Scientist: The target is a Bet v I/Major latex protein domain-containing protein from seed plants. The site lies mostly on strands, where nonpolar side chains sit among acidic, basic and amide groups. How can a helical minibinder of 65 residues cover the greasy parts while accommodating their polar neighbours?

The target sequence is: METMKGEVVLNIPSEKAWEMYRNNEILSKINPDLLSAAEYIQGDGAPGSLRLFKLGPAIRNYVKESVEKIEKVETGRSVTYEVIGGDLKEMYDPYRVTFSFIPIEGDNNVNKCIAEWKAEFKVSAPATPPPEKAKDAALRFLKSFDNFQLSY

The starting binder is: MTREEAEAKLEEKEDESSKIIAKMALIVNNYPEDDPAAIKELAKLKAEHKVVKAEIEELEEMLAQ

Co-folded model of the target and the binder:
């Protein structure tokens, strides 16, 4: 079992990043080149829920679709899921991801947070490299939260 | 086939692929691994998905020209 981690600093409060991450309608609009659709096929986001991701043109040659099973939700903080379907399952089994949104202490940082991606995985196919492409896509997607304009 | 027709067909096939993957994931999540009916249905869906993936690849190659 191996681990890979990455993080970006966002110029939005952690609570807002969390709300964006948990709302499939918003999530699918943040960067359609990376993620073109997100929907629950079972459940509503609680542990045990299944969510289908359709990846966008920028990464489709690597992964077209992914089904995640949500295992743990720390409300306002993190979600852990296992990929149980799609292209990543053929490369890594298990493949478990945690997205975290962490407040940064200090008055200068009230409008910032750390967004973290962590993968715990075992390579299931010969000569498969660690998931650097998945990491790069995840971090680029997280950074896209900064550029998205929300209308509530 | 025109470029517009190929693009529309690709979208249709990608939707079909997603529906098959969703069906397989639902079976995996809700049935025991050794359930004979689940094993049979997963094998059928895997075969159907293989055909759809081949059609998508062909359309993608056509559109890349």
């Amino acid at each position: 079992m191996e681990t890979m981690k990455g993080e970006v600093v966002l110029n939005i409060p952690s609570e807002k990043a969390w709300e964006m991450y948990r709302n499939n309608e918003i999530l699918s609009k943040i960067n359609p080149d990376l993620l073109s659709a997100a929907e629950y096929i079972q459940g509503d986001g609680a542990p045990g829920s299944l969510r289908l991701f359709k990846l966008g043109p920028a990464i489709r040659n690597y992964v077209k679709e992914s089904v995640e099973k949500i295992e743990k939700v720390e409300t306002g903080r993190s979600v852990t899921y296992e990929v149980i379907g799609g292209d990543l399952k053929e490369m890594y089994d298990p493949y478990r991801v945690t997205f975290s949104f962490i407040p940064i202490e200090g008055d200068n940082n009230v409008n910032k947070c750390i967004a973290e991606w962590k993968a715990e995985f075992k390579v299931s196919a010969p000569a498969t490299p660690p998931p650097e492409k998945a990491k790069d896509a995840a971090l680029r997607f997280l950074k896209s939260f900064d550029n998205f304009q929300l209308s509530y | 086939m025109t470029r517009e027709e190929a693009e529309a067909k690709l979208e249709e096939k990608e939707d079909e692929s997603s529906k098959i993957i969703a069906k397989m994931a639902l079976i995996v999540n809700n049935y025991p691994e050794d359930d004979p009916a689940a094993i049979k249905e997963l094998a059928k869906l895997k075969a159907e998905h293989k055909v759809v993936k081949a059609e998508i690849e062909e359309l993608e190659e056509m559109l890349a020209q």

Colleague: We can follow that one mutation at a time, comparing each step with the baseline, the best design so far. All the structures and binding effects here are computed predictions, not measurements.

Scientist: What does Leu26His do, in the binder's first helix?

Colleague: Computed binding goes down sharply. Leu26 rests against target Ile41 and Gln42, whereas the histidine variant has no reliably predicted placement. A polar ring may be a poor substitute for leucine's hydrocarbon surface.

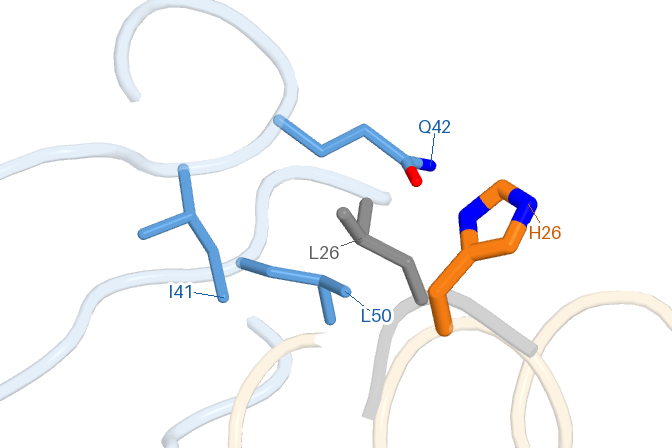
Leu26His is shown with the old side chain gray, the new one orange, and target Ile41, Gln42 and Leu50 blue. Only one of the repeated predictions is pictured each time, with dashes for its possible hydrogen bonds; the description keeps to bonds found in a majority of the models.

Scientist: And Leu26Asn?

Colleague: It too is predicted to bind far more weakly, with an uncertain bound arrangement. Asparagine roughly shares leucine's branching, which suggests that polarity is unwelcome beside target Ile41.

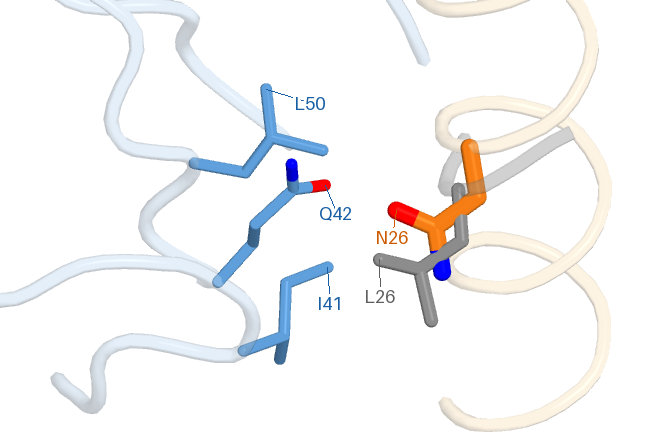
Leu26Asn is shown with target Ile41, Gln42 and Leu50.

Scientist: What about Ile21Tyr, earlier in that helix?

Colleague: Predicted affinity decreases greatly. Ile21 lies against target Glu65. The aromatic ring may fit that space poorly, but without a dependable model of the complex, the cause stays open.

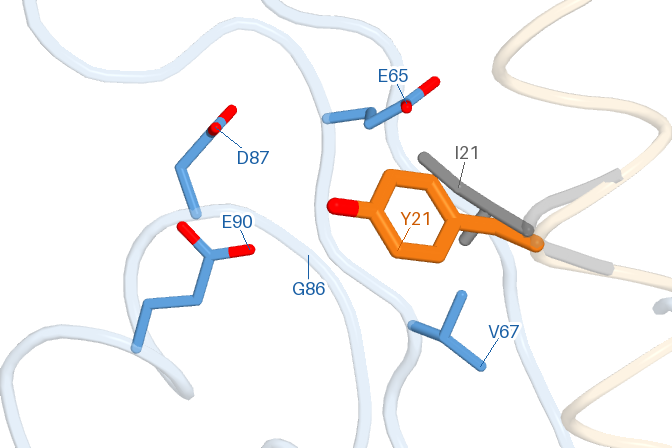
Ile21Tyr is shown with target Glu65, Val67, Gly86, Asp87 and Glu90.

Scientist: How does Glu57Lys fare, in the second helix?

Colleague: It is predicted to strengthen binding and becomes the baseline. Neither side chain keeps a stable contact with the target, so contacts don't explain the gain. Reversing the charge might help through longer-range electrostatics.

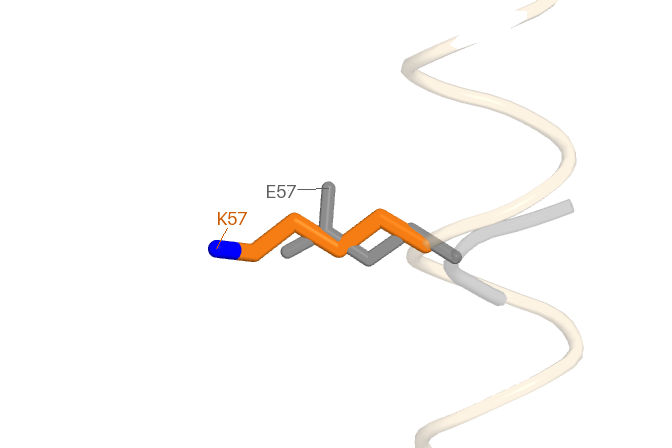
Glu57Lys is shown with no target residue close enough to draw.

Scientist: What happens with Ala22Met, back in the first helix?

Colleague: Computed binding goes down. Alanine only grazes target Ile41, while methionine presses against both Ile41 and Leu52. The added contact brings no net benefit, perhaps because the bulk hinders the helix from settling against the strands.

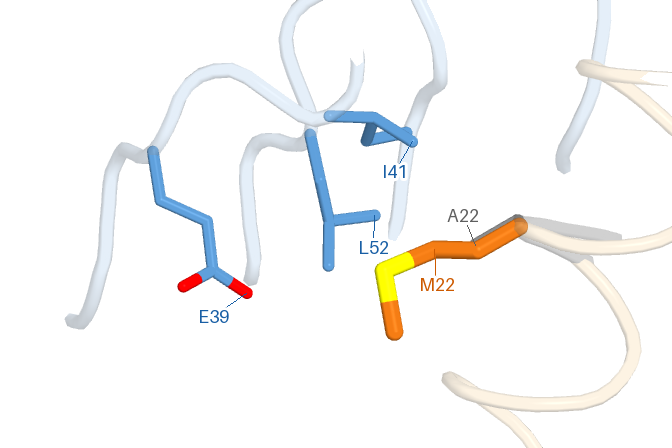
Ala22Met is shown with target Glu39, Ile41 and Leu52.

Scientist: And Glu60Lys, in the second helix?

Colleague: This mutation is predicted to weaken binding. Glu60 forms a salt bridge with target Lys64, and lysine finds no lasting partner. Binder Ile21 gains contact with target Gly85, but binder Glu14 loses its bridge to target Arg60. Giving up the charge pairing with Lys64 is a likely cost.

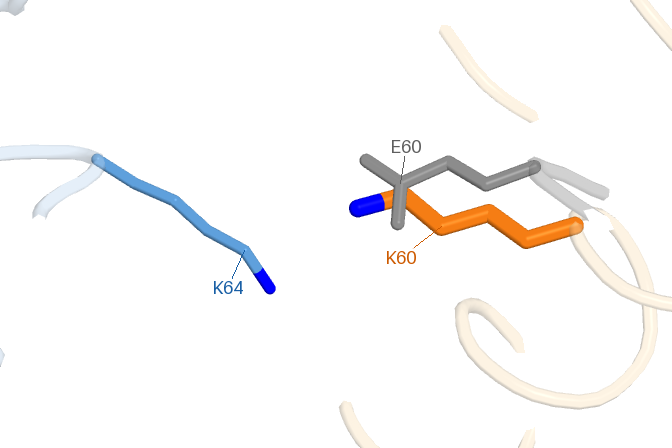
Glu60Lys is shown with target Lys64.

Scientist: What does Ile21Asp do?

Colleague: Predicted affinity decreases. In this baseline, isoleucine touches target Glu65 and Gly86. Aspartate hydrogen-bonds to the Gly86 backbone but brings a negative charge against Glu65, which also loses its hydrogen bond from binder Ser18. Those costs probably outweigh the new bond.

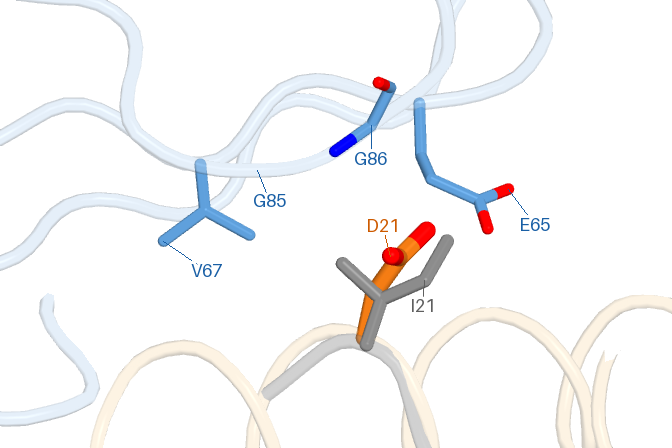
Ile21Asp is shown with target Glu65, Val67, Gly85 and Gly86.

Scientist: How about Glu14Gln, in the first helix?

Colleague: The design is predicted to bind more tightly, so Gln14 joins Lys57 in the baseline. The salt bridge with target Arg60 gives way to packing against that arginine. Binder Ser18 also gains contact with target Lys54, and binder Leu26 with target Ile41. The neutral amide may let the helix sit better along its length.

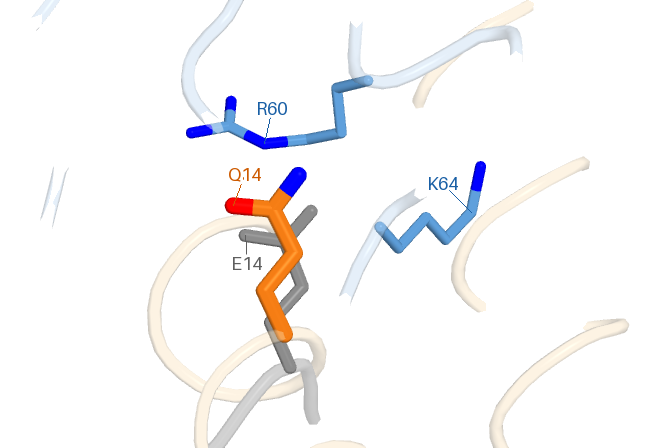
Glu14Gln is shown with target Arg60 and Lys64.

Scientist: And the same substitution elsewhere, Glu60Gln?

Colleague: Here computed binding goes down. Glutamine trades the salt bridge with target Lys64 for a hydrogen bond to target Asn61, while binder Ile56 comes against Lys64. Together with the lysine result, this suggests that the negative charge matters at binder position 60.

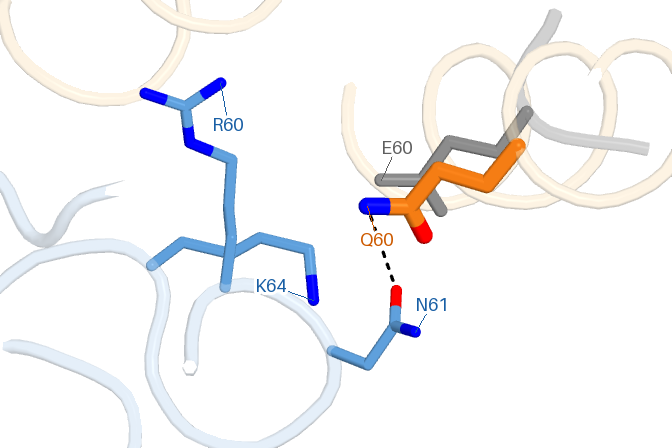
Glu60Gln is shown with target Arg60, Asn61 and Lys64.

Scientist: What comes of Leu26Met?

Colleague: It is predicted to bind more weakly. Methionine still meets target Ile41 and Gln42, but binder Asn29 loses its hydrogen bond to Gln42. Being nonpolar seems insufficient here, and leucine's shape may help align the neighbouring polar groups.

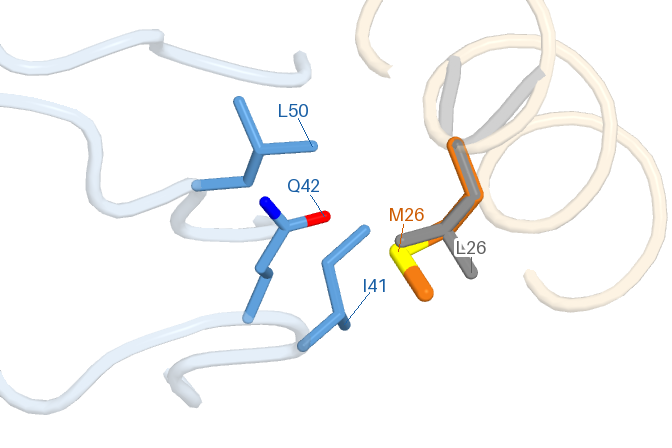
Leu26Met is shown with target Ile41, Gln42 and Leu50.

Scientist: What about Ser18Arg, in the first helix?

Colleague: Predicted affinity decreases steeply. Serine sits against target Lys54 and hydrogen-bonds to target Glu65. Arginine touches both, but loses that bond and puts a positive charge near Lys54. Binder Asp15 also loses its salt bridge with Lys54, and binder Gln14 its contact with target Arg60. Both bulk and repulsion probably contribute.

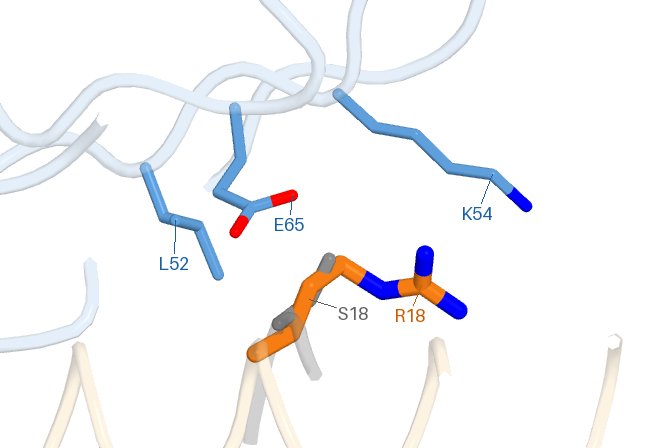
Ser18Arg is shown with target Leu52, Lys54 and Glu65.

Scientist: And next door, Ser17Arg?

Colleague: Computed binding is essentially unchanged, so the baseline stays. Serine's hydrogen bond to target Glu65 is replaced by salt bridges to target Glu65 and Asp87, though arginine also lies against the like-charged Lys64. Elsewhere, binder Glu11 gains a bridge to target Arg60, binder Lys53 loses one to target Glu90, and binder Ile21 leaves target Gly86. The gains and losses appear to cancel.

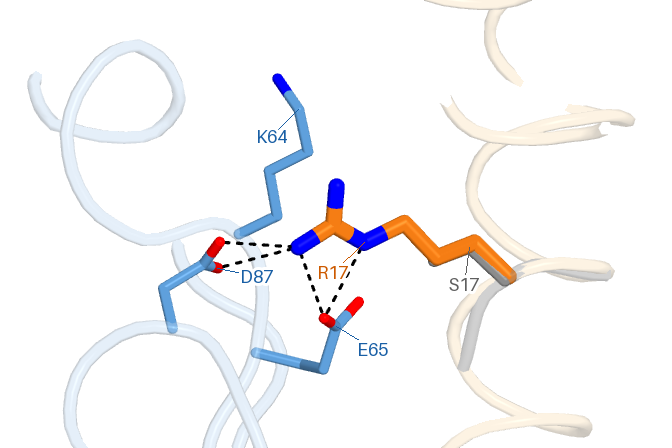
Ser17Arg is shown with target Lys64, Glu65 and Asp87.

Scientist: How does Ile21Trp fare?

Colleague: This step is predicted to weaken binding. Tryptophan keeps isoleucine's contacts with target Glu65 and Gly86, reaches Gly85 and hydrogen-bonds to Glu65. However, binder Ala25 parts from target Ile84. A large ring may disturb nearby packing, although size alone cannot explain why the smaller tyrosine suffers more.

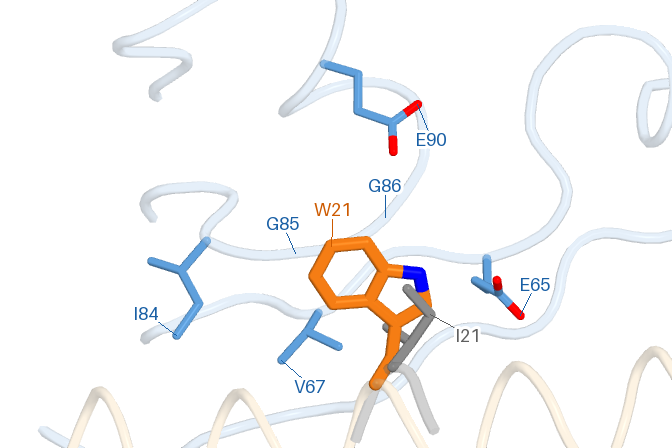
Ile21Trp is shown with target Glu65, Val67, Ile84, Gly85, Gly86 and Glu90.

Scientist: What does Leu26Val do?

Colleague: Computed binding goes down. Valine still touches target Gln42 but no longer Ile41, and binder Asn30 loses its hydrogen bond to Gln42. It is probably too short to span the surface that leucine covers.

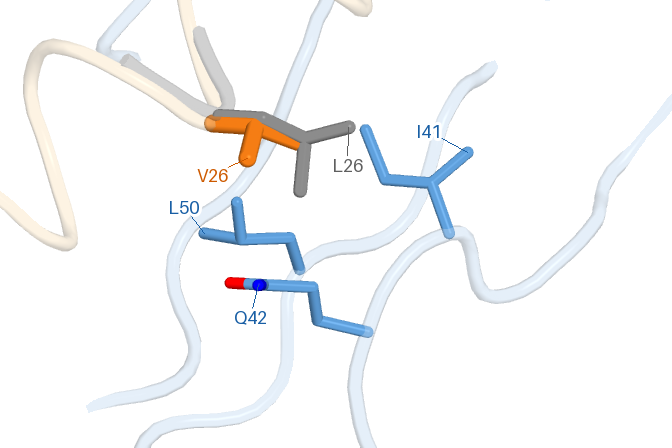
Leu26Val is shown with target Ile41, Gln42 and Leu50.

Scientist: And Ser17Gly?

Colleague: Predicted affinity increases, and Gly17 enters the baseline. Serine's hydrogen bond to target Glu65 disappears, leaving only a glancing contact, so the contacts don't account for the gain. Removing the side chain might let neighbouring groups settle more comfortably.

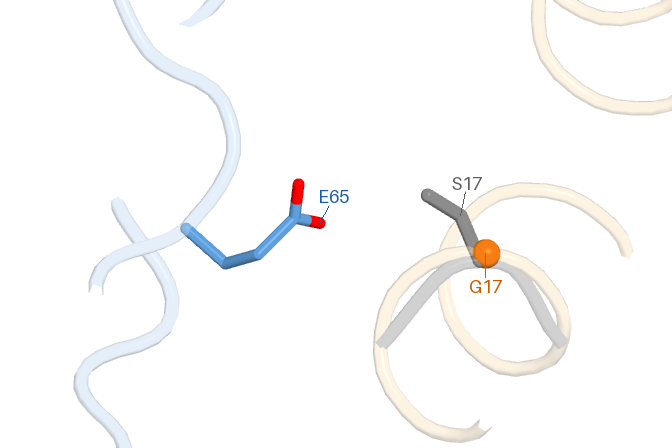
Ser17Gly is shown with target Glu65.

Scientist: What happens with Ser18Asp?

Colleague: The variant is predicted to bind much more weakly. Serine nestles against target Lys54 and Glu65 and hydrogen-bonds to the latter, whereas the aspartate design cannot be placed with confidence. Replacing a hydrogen-bond donor with a carboxylate plausibly repels Glu65.

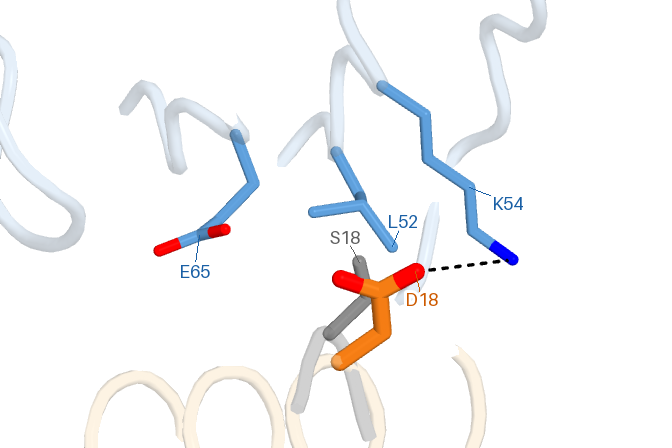
Ser18Asp is shown with target Leu52, Lys54 and Glu65.

Scientist: Which design comes out best overall?

Colleague: The one carrying Glu14Gln/Ser17Gly/Glu57Lys. It is predicted to bind far more tightly than the starting binder, and its interface is modelled with confidence.

Its sequence is: MTREEAEAKLEEKQDEGSKIIAKMALIVNNYPEDDPAAIKELAKLKAEHKVVKAEIKELEEMLAQ

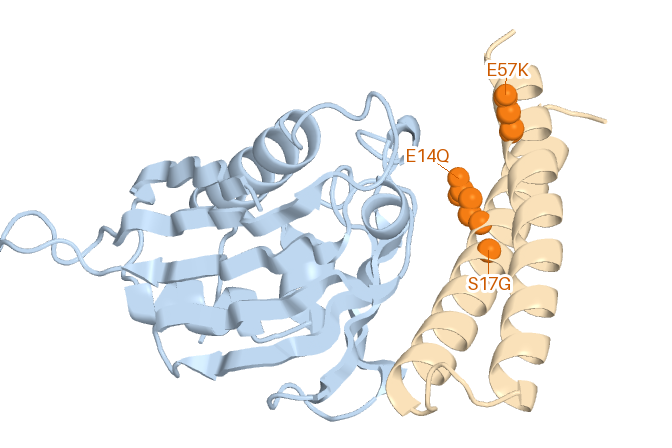
The final complex is shown with the target pale blue, the binder pale orange, and the Glu14Gln/Ser17Gly/Glu57Lys changes as orange spheres.

Scientist: So what does this target want from a binder?

Colleague: The predictions favor a closely fitting first helix. Its nonpolar face puts Ile21 against target Glu65, Ala22 against Ile41, Ala25 against Val67 and Ile84, and Leu26 against Ile41 and Gln42. Isoleucine at 21 and leucine at 26 outperform every replacement tried, and alanine is preferred to methionine at 22.

Around that face, they favor a small hydrogen-bond donor, Ser18, beside target Lys54 and Glu65, a neutral Gln14 that hydrogen-bonds to target Arg60, and an acidic Glu60 opposite target Lys64. Binder Gly17 and Lys57 help for reasons the contacts leave unclear. Binder Asp15 pairs with target Lys54, Asn29 bonds to target Gln42 and Lys69, and Asn30 to Gln42, though no step tests those three positions.

The predictions argue against polar or differently shaped side chains at binder position 26, aromatic or acidic ones at 21, either charge at 18, and loss of the acid at 60. They also favor judging a mutation across the whole interface, since a new contact can come at the expense of its neighbours.